A minibinder for Arabidopsis probable peroxygenase 7

A phenylalanine on a hydrophobic helix of the target, probable peroxygenase 7 from Arabidopsis thaliana, lay against two helices of an 84-residue minibinder. Every structure here was computed, and every verdict on binding came from a prediction rather than a measurement.

Target sequence: MSHQTVALASKAKSPKPKRGKLDKEKMTALEKHVSFFDRNKDGTVYPWETYQGFRALGTGRLLAAFVAIFINMGLSKKTRPGKGFSPLFPIDVKNSHLCMHGSDTDVYDDDGRFVESKFEEIFNKHARTHKDALTAEEIQKMLKTNRDPFDITGWLSDYGEWKILHTLAQDKNGLLSEKSVRAIYDGSLFHQLEKKRSSSSSRGKKQKLP

Starting binder: GLDAEIEVDELLFEFAEAALALVEKSETGVYSDDDEREALRVVVAISYNYSYLVANGDTSPESLRALRRQIEDGIALMRRLLAQ

The two are predicted to dock like this:
Amino acid sequence: MSHQTVALASKAKSPKPKRGKLDKEKMTALEKHVSFFDRNKDGTVYPWETYQGFRALGTGRLLAAFVAIFINMGLSKKTRPGKGFSPLFPIDVKNSHLCMHGSDTDVYDDDGRFVESKFEEIFNKHARTHKDALTAEEIQKMLKTNRDPFDITGWLSDYGEWKILHTLAQDKNGLLSEKSVRAIYDGSLFHQLEKKRSSSSSRGKKQKLP
Amino acid sequence: GLDAEIEVDELLFEFAEAALALVEKSETGVYSDDDEREALRVVVAISYNYSYLVANGDTSPESLRALRRQIEDGIALMRRLLAQ
Repeated sequence: MSHQTVALASKAKSPKPKRGKLDKEKMTALEKHVSFFDRNKDGTVYPWETYQGFRALGTGRLLAAFVAIFINMGLSKKTRPGKGFSPLFPIDVKNSHLCMHGSDTDVYDDDGRFVESKFEEIFNKHARTHKDALTAEEIQKMLKTNRDPFDITGWLSDYGEWKILHTLAQDKNGLLSEKSVRAIYDGSLFHQLEKKRSSSSSRGKKQKLP
Repeated sequence: GLDAEIEVDELLFEFAEAALALVEKSETGVYSDDDEREALRVVVAISYNYSYLVANGDTSPESLRALRRQIEDGIALMRRLLAQ
């Protein structure tokens, strides 16, 4: 979901799955976010599905391709415990919560659920120019500050997803609002963006979310 | 050694930053399809070779030196395209 959560799940927190909590509600916020990319709904996200998802959101071809490579490279192994290297970098959707423990923000808990106080910390720590928004420079500083030297590929996937988020959701002044970041973490933003583009029938013209 | 591994990881970070900067500039339409294809090919090759090396636990000086050079060449390509 957020690059930080998905890309940095390998942070020094225990990466072992926690499956003791019974939850009868629909998908967690993280699962909702990751499922957007499972285009054929087979439970596995390949790089071309990640690419297709970003293209459906209006992302340019080169950005979508680079970030899809970074995300699948950074997350595939983490979602496939006990499985060998796969050159196609599949992401196993049901195991997406295993990526979350490396996030420097910890906005998702061990089960992939949204943690409000950790979300607020992003803005308390990094939103120095505007109280409820991040500049591109602040996002870059956050990513460098939060880098896990033991998980470069996870960090690369996080860097890529934050770049996509800023590209798609920045306002006219280049600012990424708190509301937009919240919508990523609650799993709703990408679904909303795709729905909006489908109903507008916009071709060749990108739309930014307000 | 460990210093060589750290060096490769720092170069990989620099490479990714340059690649994403190139993508940003590409949205202005300045790059040919051939330039974009070359850049994509390099991103794929570096990503695969790094992941393969890590998966096999290959920390030999020869392998790390080869990967380092590949990443350095990738950075140089990105910077050359960015300078256009």

That phenylalanine was target F66, met by A19 and V23 on binder helix 1 and by L40 and V43 on helix 2. Helix 1 also reached target I152, W155 and K163, while helix 2 reached a target loop bearing F85. Each mutant was made from the template, meaning the best binder so far, and all mutations were in the binder.

The first mutant combined E to N at position 17, V to I at 23, V to L at 43 and Y to F at 52, and was predicted to underperform the template. On helix 2, L43 touched target A65 instead of F70, and F52 only grazed target F85. The binder shifted, and its L12 and L20 also lost hydrophobic contacts, a plausible cost.

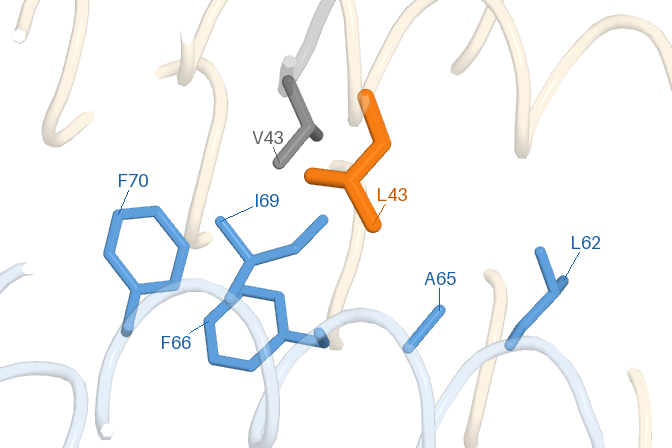
V to L at position 43 is shown near target F66, I69 and F70, with the old side chain gray, the new orange and the target blue. The close-ups each come from a single predicted structure, whose polar contacts are dashed; the discussion ignores those that don't recur across predictions.

F to A at position 13, A to I at 16, E to D at 17 and N to H at 56 were computed to favor binding. In a shifted pose, A13 touched target Y159 as well as W155, and I16 met target F70 instead of L156. Position 17, previously unengaged, formed a hydrogen bond to target Y159 and a salt bridge to K163, while H56 reached target F85. Less bulk at 13 may have let helix 1 resettle, though no mutation was isolated. This became the template.

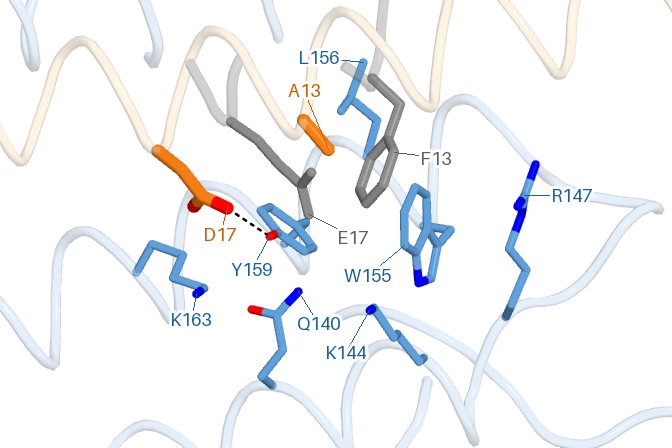
F to A at position 13 and E to D at 17 appear with target W155, Y159 and K163.

In the model, A to R at position 13, E to Q at 27 and A to H at 39 left the design far worse at binding. It could not be placed reliably, so contacts offered no explanation. Arginine may have suited the aromatic surface of target W155 and Y159 poorly.

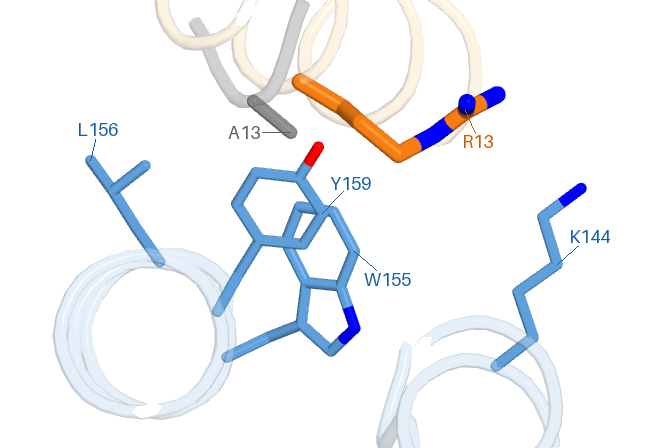
A to R at position 13 is drawn with target W155, L156 and Y159.

For D to A at position 9, A to L at 13 and S to Q at 51, predicted binding was flat, and the template stayed. A9 and L13 both met target L156, giving up I152 and W155 respectively. Q51 preserved the serine's hydrogen bond to the backbone of target M73, as another donor could.

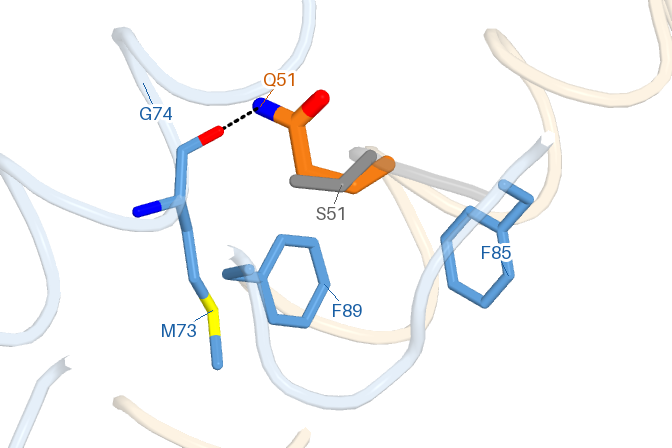
S to Q at position 51 is shown beside target M73 and F89.

With A to M at position 13, V to A at 23 and S to F at 47, modelled binding was lower. M13 added target L156, A23 kept the valine's partners, and F47 reached beyond target M73 to I69 and F70. These contacts did not explain the decline.

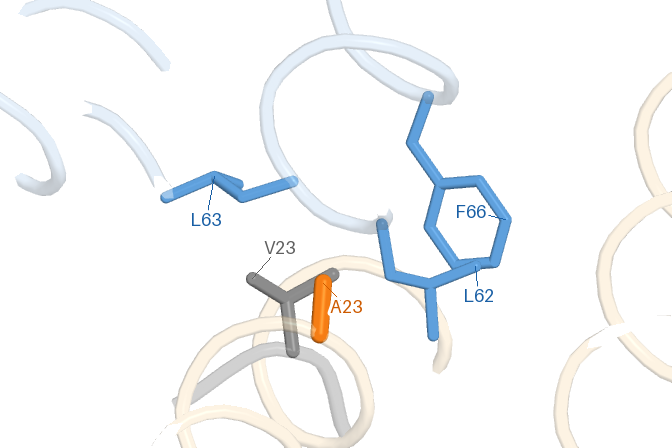
V to A at position 23 appears with target L62, L63 and F66.

D to V at position 17, A to W at 19 and E to L at 36 seemed to diminish predicted affinity. Valine could not make the aspartate's polar bonds to target Y159 and K163. The binder adopted a different pose, in which W19 added target A65 and I69 and L36 added target R61, apparently without making up the loss.

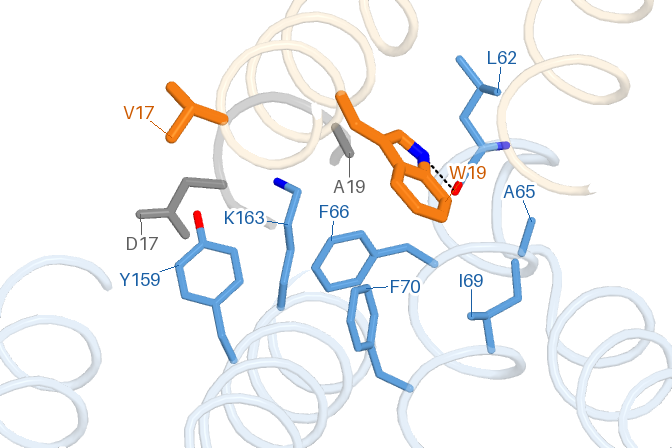
A to W at position 19 and D to V at 17 are drawn with target F66, F70, Y159 and K163.

The mutant with A to E at position 13, V to Y at 43 and S to L at 47 was predicted to fall far below the template. E13 gained a salt bridge to target R147, but binder E10 lost its own, and binder D17 lost its hydrogen bond to target Y159. Y43 lost target F70, and L47 traded target M73 for I69. The new charge may simply have competed with existing pairings.

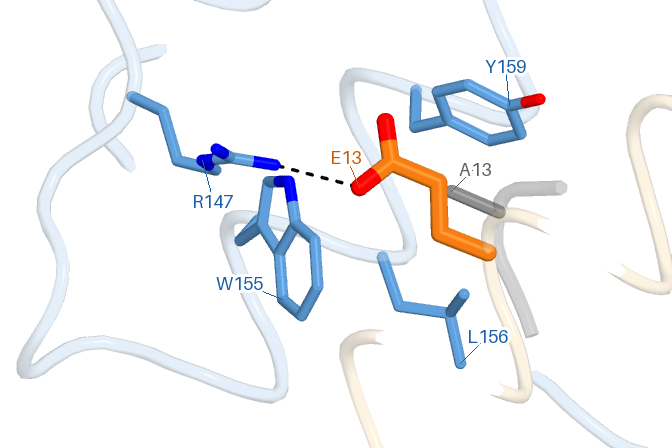
A to E at position 13 is shown among target R147, W155 and Y159.

V to K at position 23, A to V at 39 and Y to W at 52 were computed to be strongly unfavorable. No trustworthy complex emerged, leaving the cause uncertain. V23 had rested on target L62, L63 and F66, where burying a lysine's charge would probably be costly.

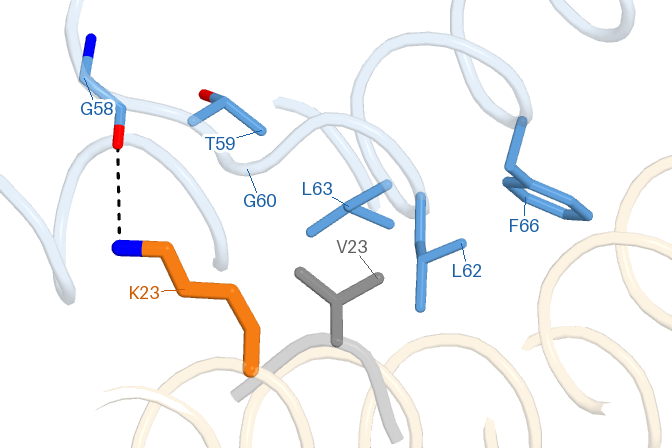
V to K at position 23 appears near target L62, L63 and F66.

In the model, I to E at position 6, D to E at 9 and V to F at 44 made binding worse. E6 lost the isoleucine's contact with target I152, and E9 only brushed that residue. F44 added target M73, but the pose shifted. Two glutamates may have been a poor match for the nonpolar patch around target I152.

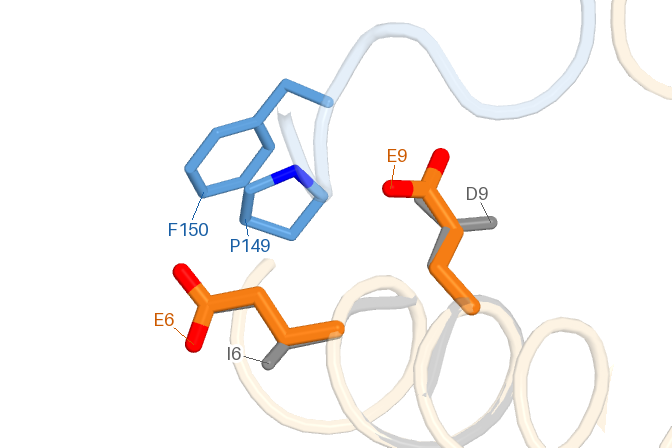
D to E at position 9 and I to E at 6 appear near target P149 and F150, with the old binder laid onto the new pose.

For S to G at position 26, E to V at 36, A to F at 39 and S to V at 47, predicted binding was down. F39 reached target L62 and V47 added target I69, but binder V23 and L40 both came away from target F66. Losing that central packing may have outweighed the additions.

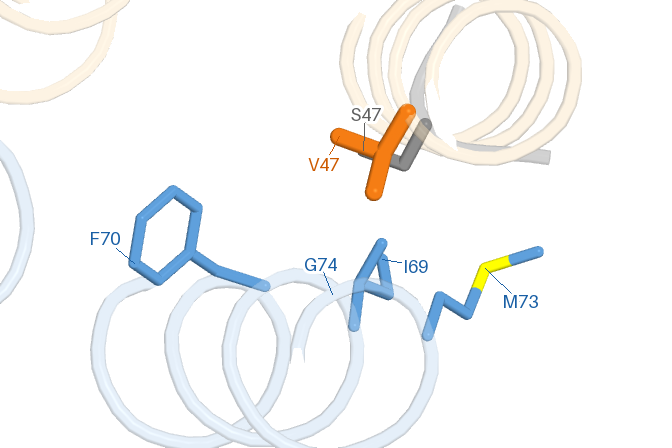
S to V at position 47 is drawn with target I69, F70 and M73.

With L to A at position 12, V to G at 23 and V to T at 44, modelled binding was higher. A12 still touched target L156, while G23 and T44 only skimmed their former partners. Elsewhere, binder L2, I16 and L20 gained target I152, L156 and F70 respectively, so smaller side chains may have let helix 1 seat better. This became the template.

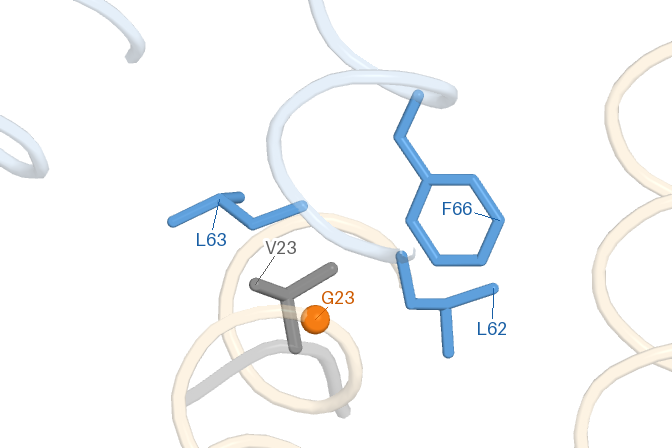
V to G at position 23 is shown with target L62, L63 and F66.

L to A at position 2, A to L at 12 and I to W at 16 seemed to leave predicted affinity intact, and were not kept. W16 retained target F70 and L156 and exchanged G160 for T153, while A2 lost target I152. The packing appeared to be redistributed without net benefit.

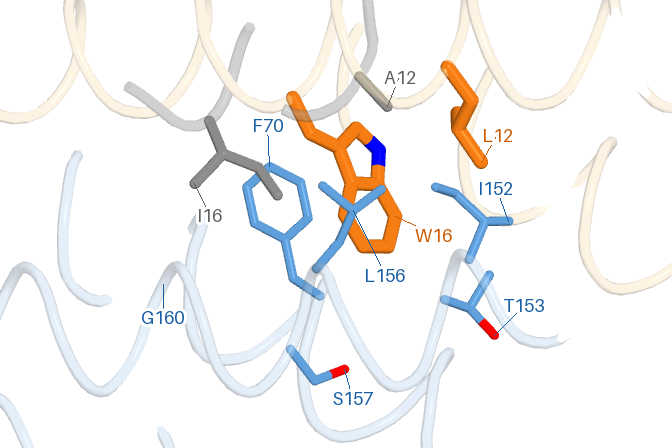
I to W at position 16 and A to L at 12 appear with target F70, T153 and L156.

The mutant with D to A at position 9, A to L at 18 and L to I at 67 was predicted to outperform the template slightly, and replaced it. A9 kept target I152 but lost L156, and neither position 18 nor position 67, on helix 3, steadily touched the target. Removing a charge beside nonpolar residues may have helped, although the contacts did not settle this.

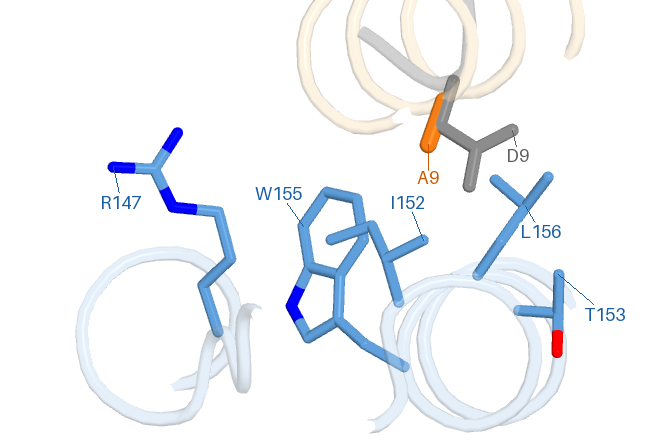
D to A at position 9 is drawn near target I152 and L156.

A to L at position 12, E to I at 24 and T to F at 44 were computed to be neutral, so the template stood. I24 stayed against target T167 but lacked the glutamate's hydrogen bond to Q170. Fuller packing of F44 against target I69 and M73 may have offset that.

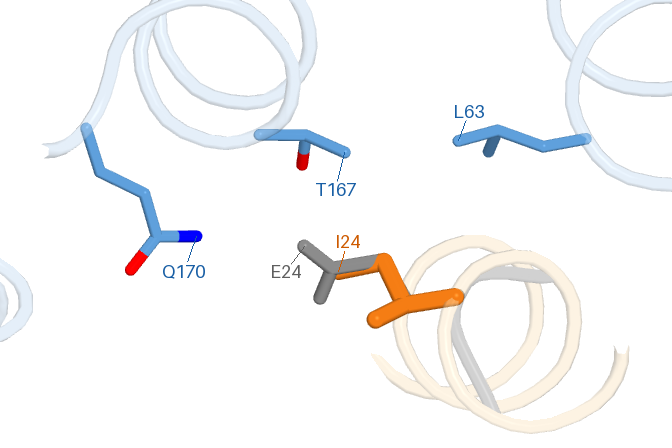
E to I at position 24 is shown beside target T167 and Q170.

In the model, I to E at position 6, E to Q at 24 and V to K at 54 left binding no better or worse, and were set aside. This time E6 held target I152 and formed a salt bridge with R147. K54 replaced packing on target T153 with a hydrogen bond, while Q24 lost the bond to target Q170, perhaps an even trade.

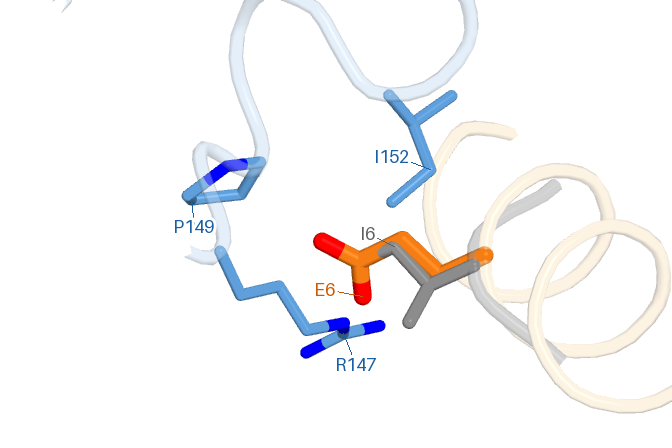
I to E at position 6 appears with target R147, P149 and I152.

For E to Q at position 10, A to W at 19, S to F at 26 and S to M at 51, predicted binding was flat, leaving the template in place. W19 and F26 kept their smaller predecessors' partners. Q10 lost the salt bridge to target R147 and M51 the hydrogen bond to target M73, suggesting that neither was indispensable.

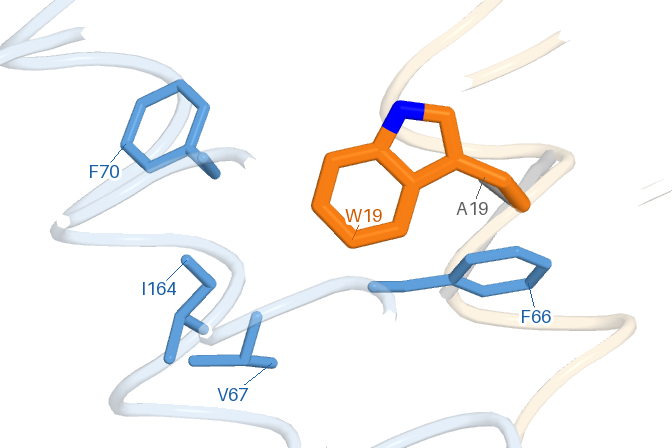
A to W at position 19 is drawn with target F66 and F70.

The best design overall was the thirteenth mutant, predicted to bind far better than the start. It differed from the start in carrying A9, A12, A13, I16, D17, L18, G23, T44, H56 and I67.

Final binder: GLDAEIEVAELAAEFIDLALALGEKSETGVYSDDDEREALRVVTAISYNYSYLVAHGDTSPESLRAIRRQIEDGIALMRRLLAQ

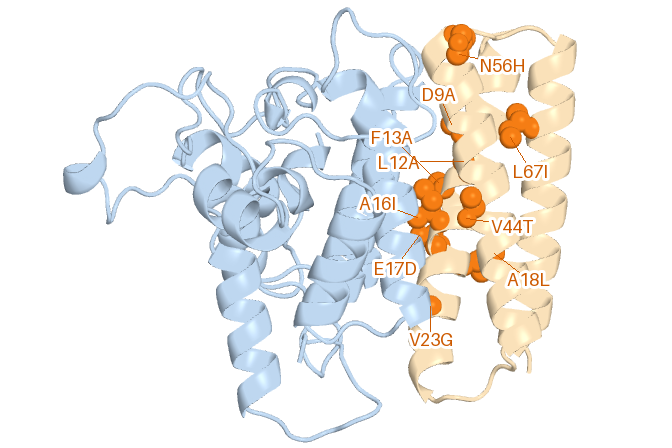
The whole final complex is shown with the target pale blue, the binder pale orange and side chains that differ from the start as orange spheres.

The predictions favored a hydrophobic center, with binder I16, A19, L20, L40 and V43 covering target F66 and F70, and binder Y48, Y52 and H56 against target F85. They also favored alanines at 9, 12 and 13 facing the target helix from I152 to Y159, though leucine was tolerated at 12 and 13. Alongside these, an aspartate at 17 suited target Y159 and K163, whereas polar bonds from positions 10, 24 and 51 appeared exchangeable.

Because mutations came in groups, the warnings remained inferences. The largest predicted losses accompanied a charge at binder position 13 or 23, and every mutant that enlarged A39, V43 or S47 fared worse. Glycine at 23 belonged to an improved mutant but alanine to a poorer one, so smallness alone was no guarantee. On the whole, the predictions favored compact, uncharged side chains at these positions, with the packing around target F66 and F70 preserved.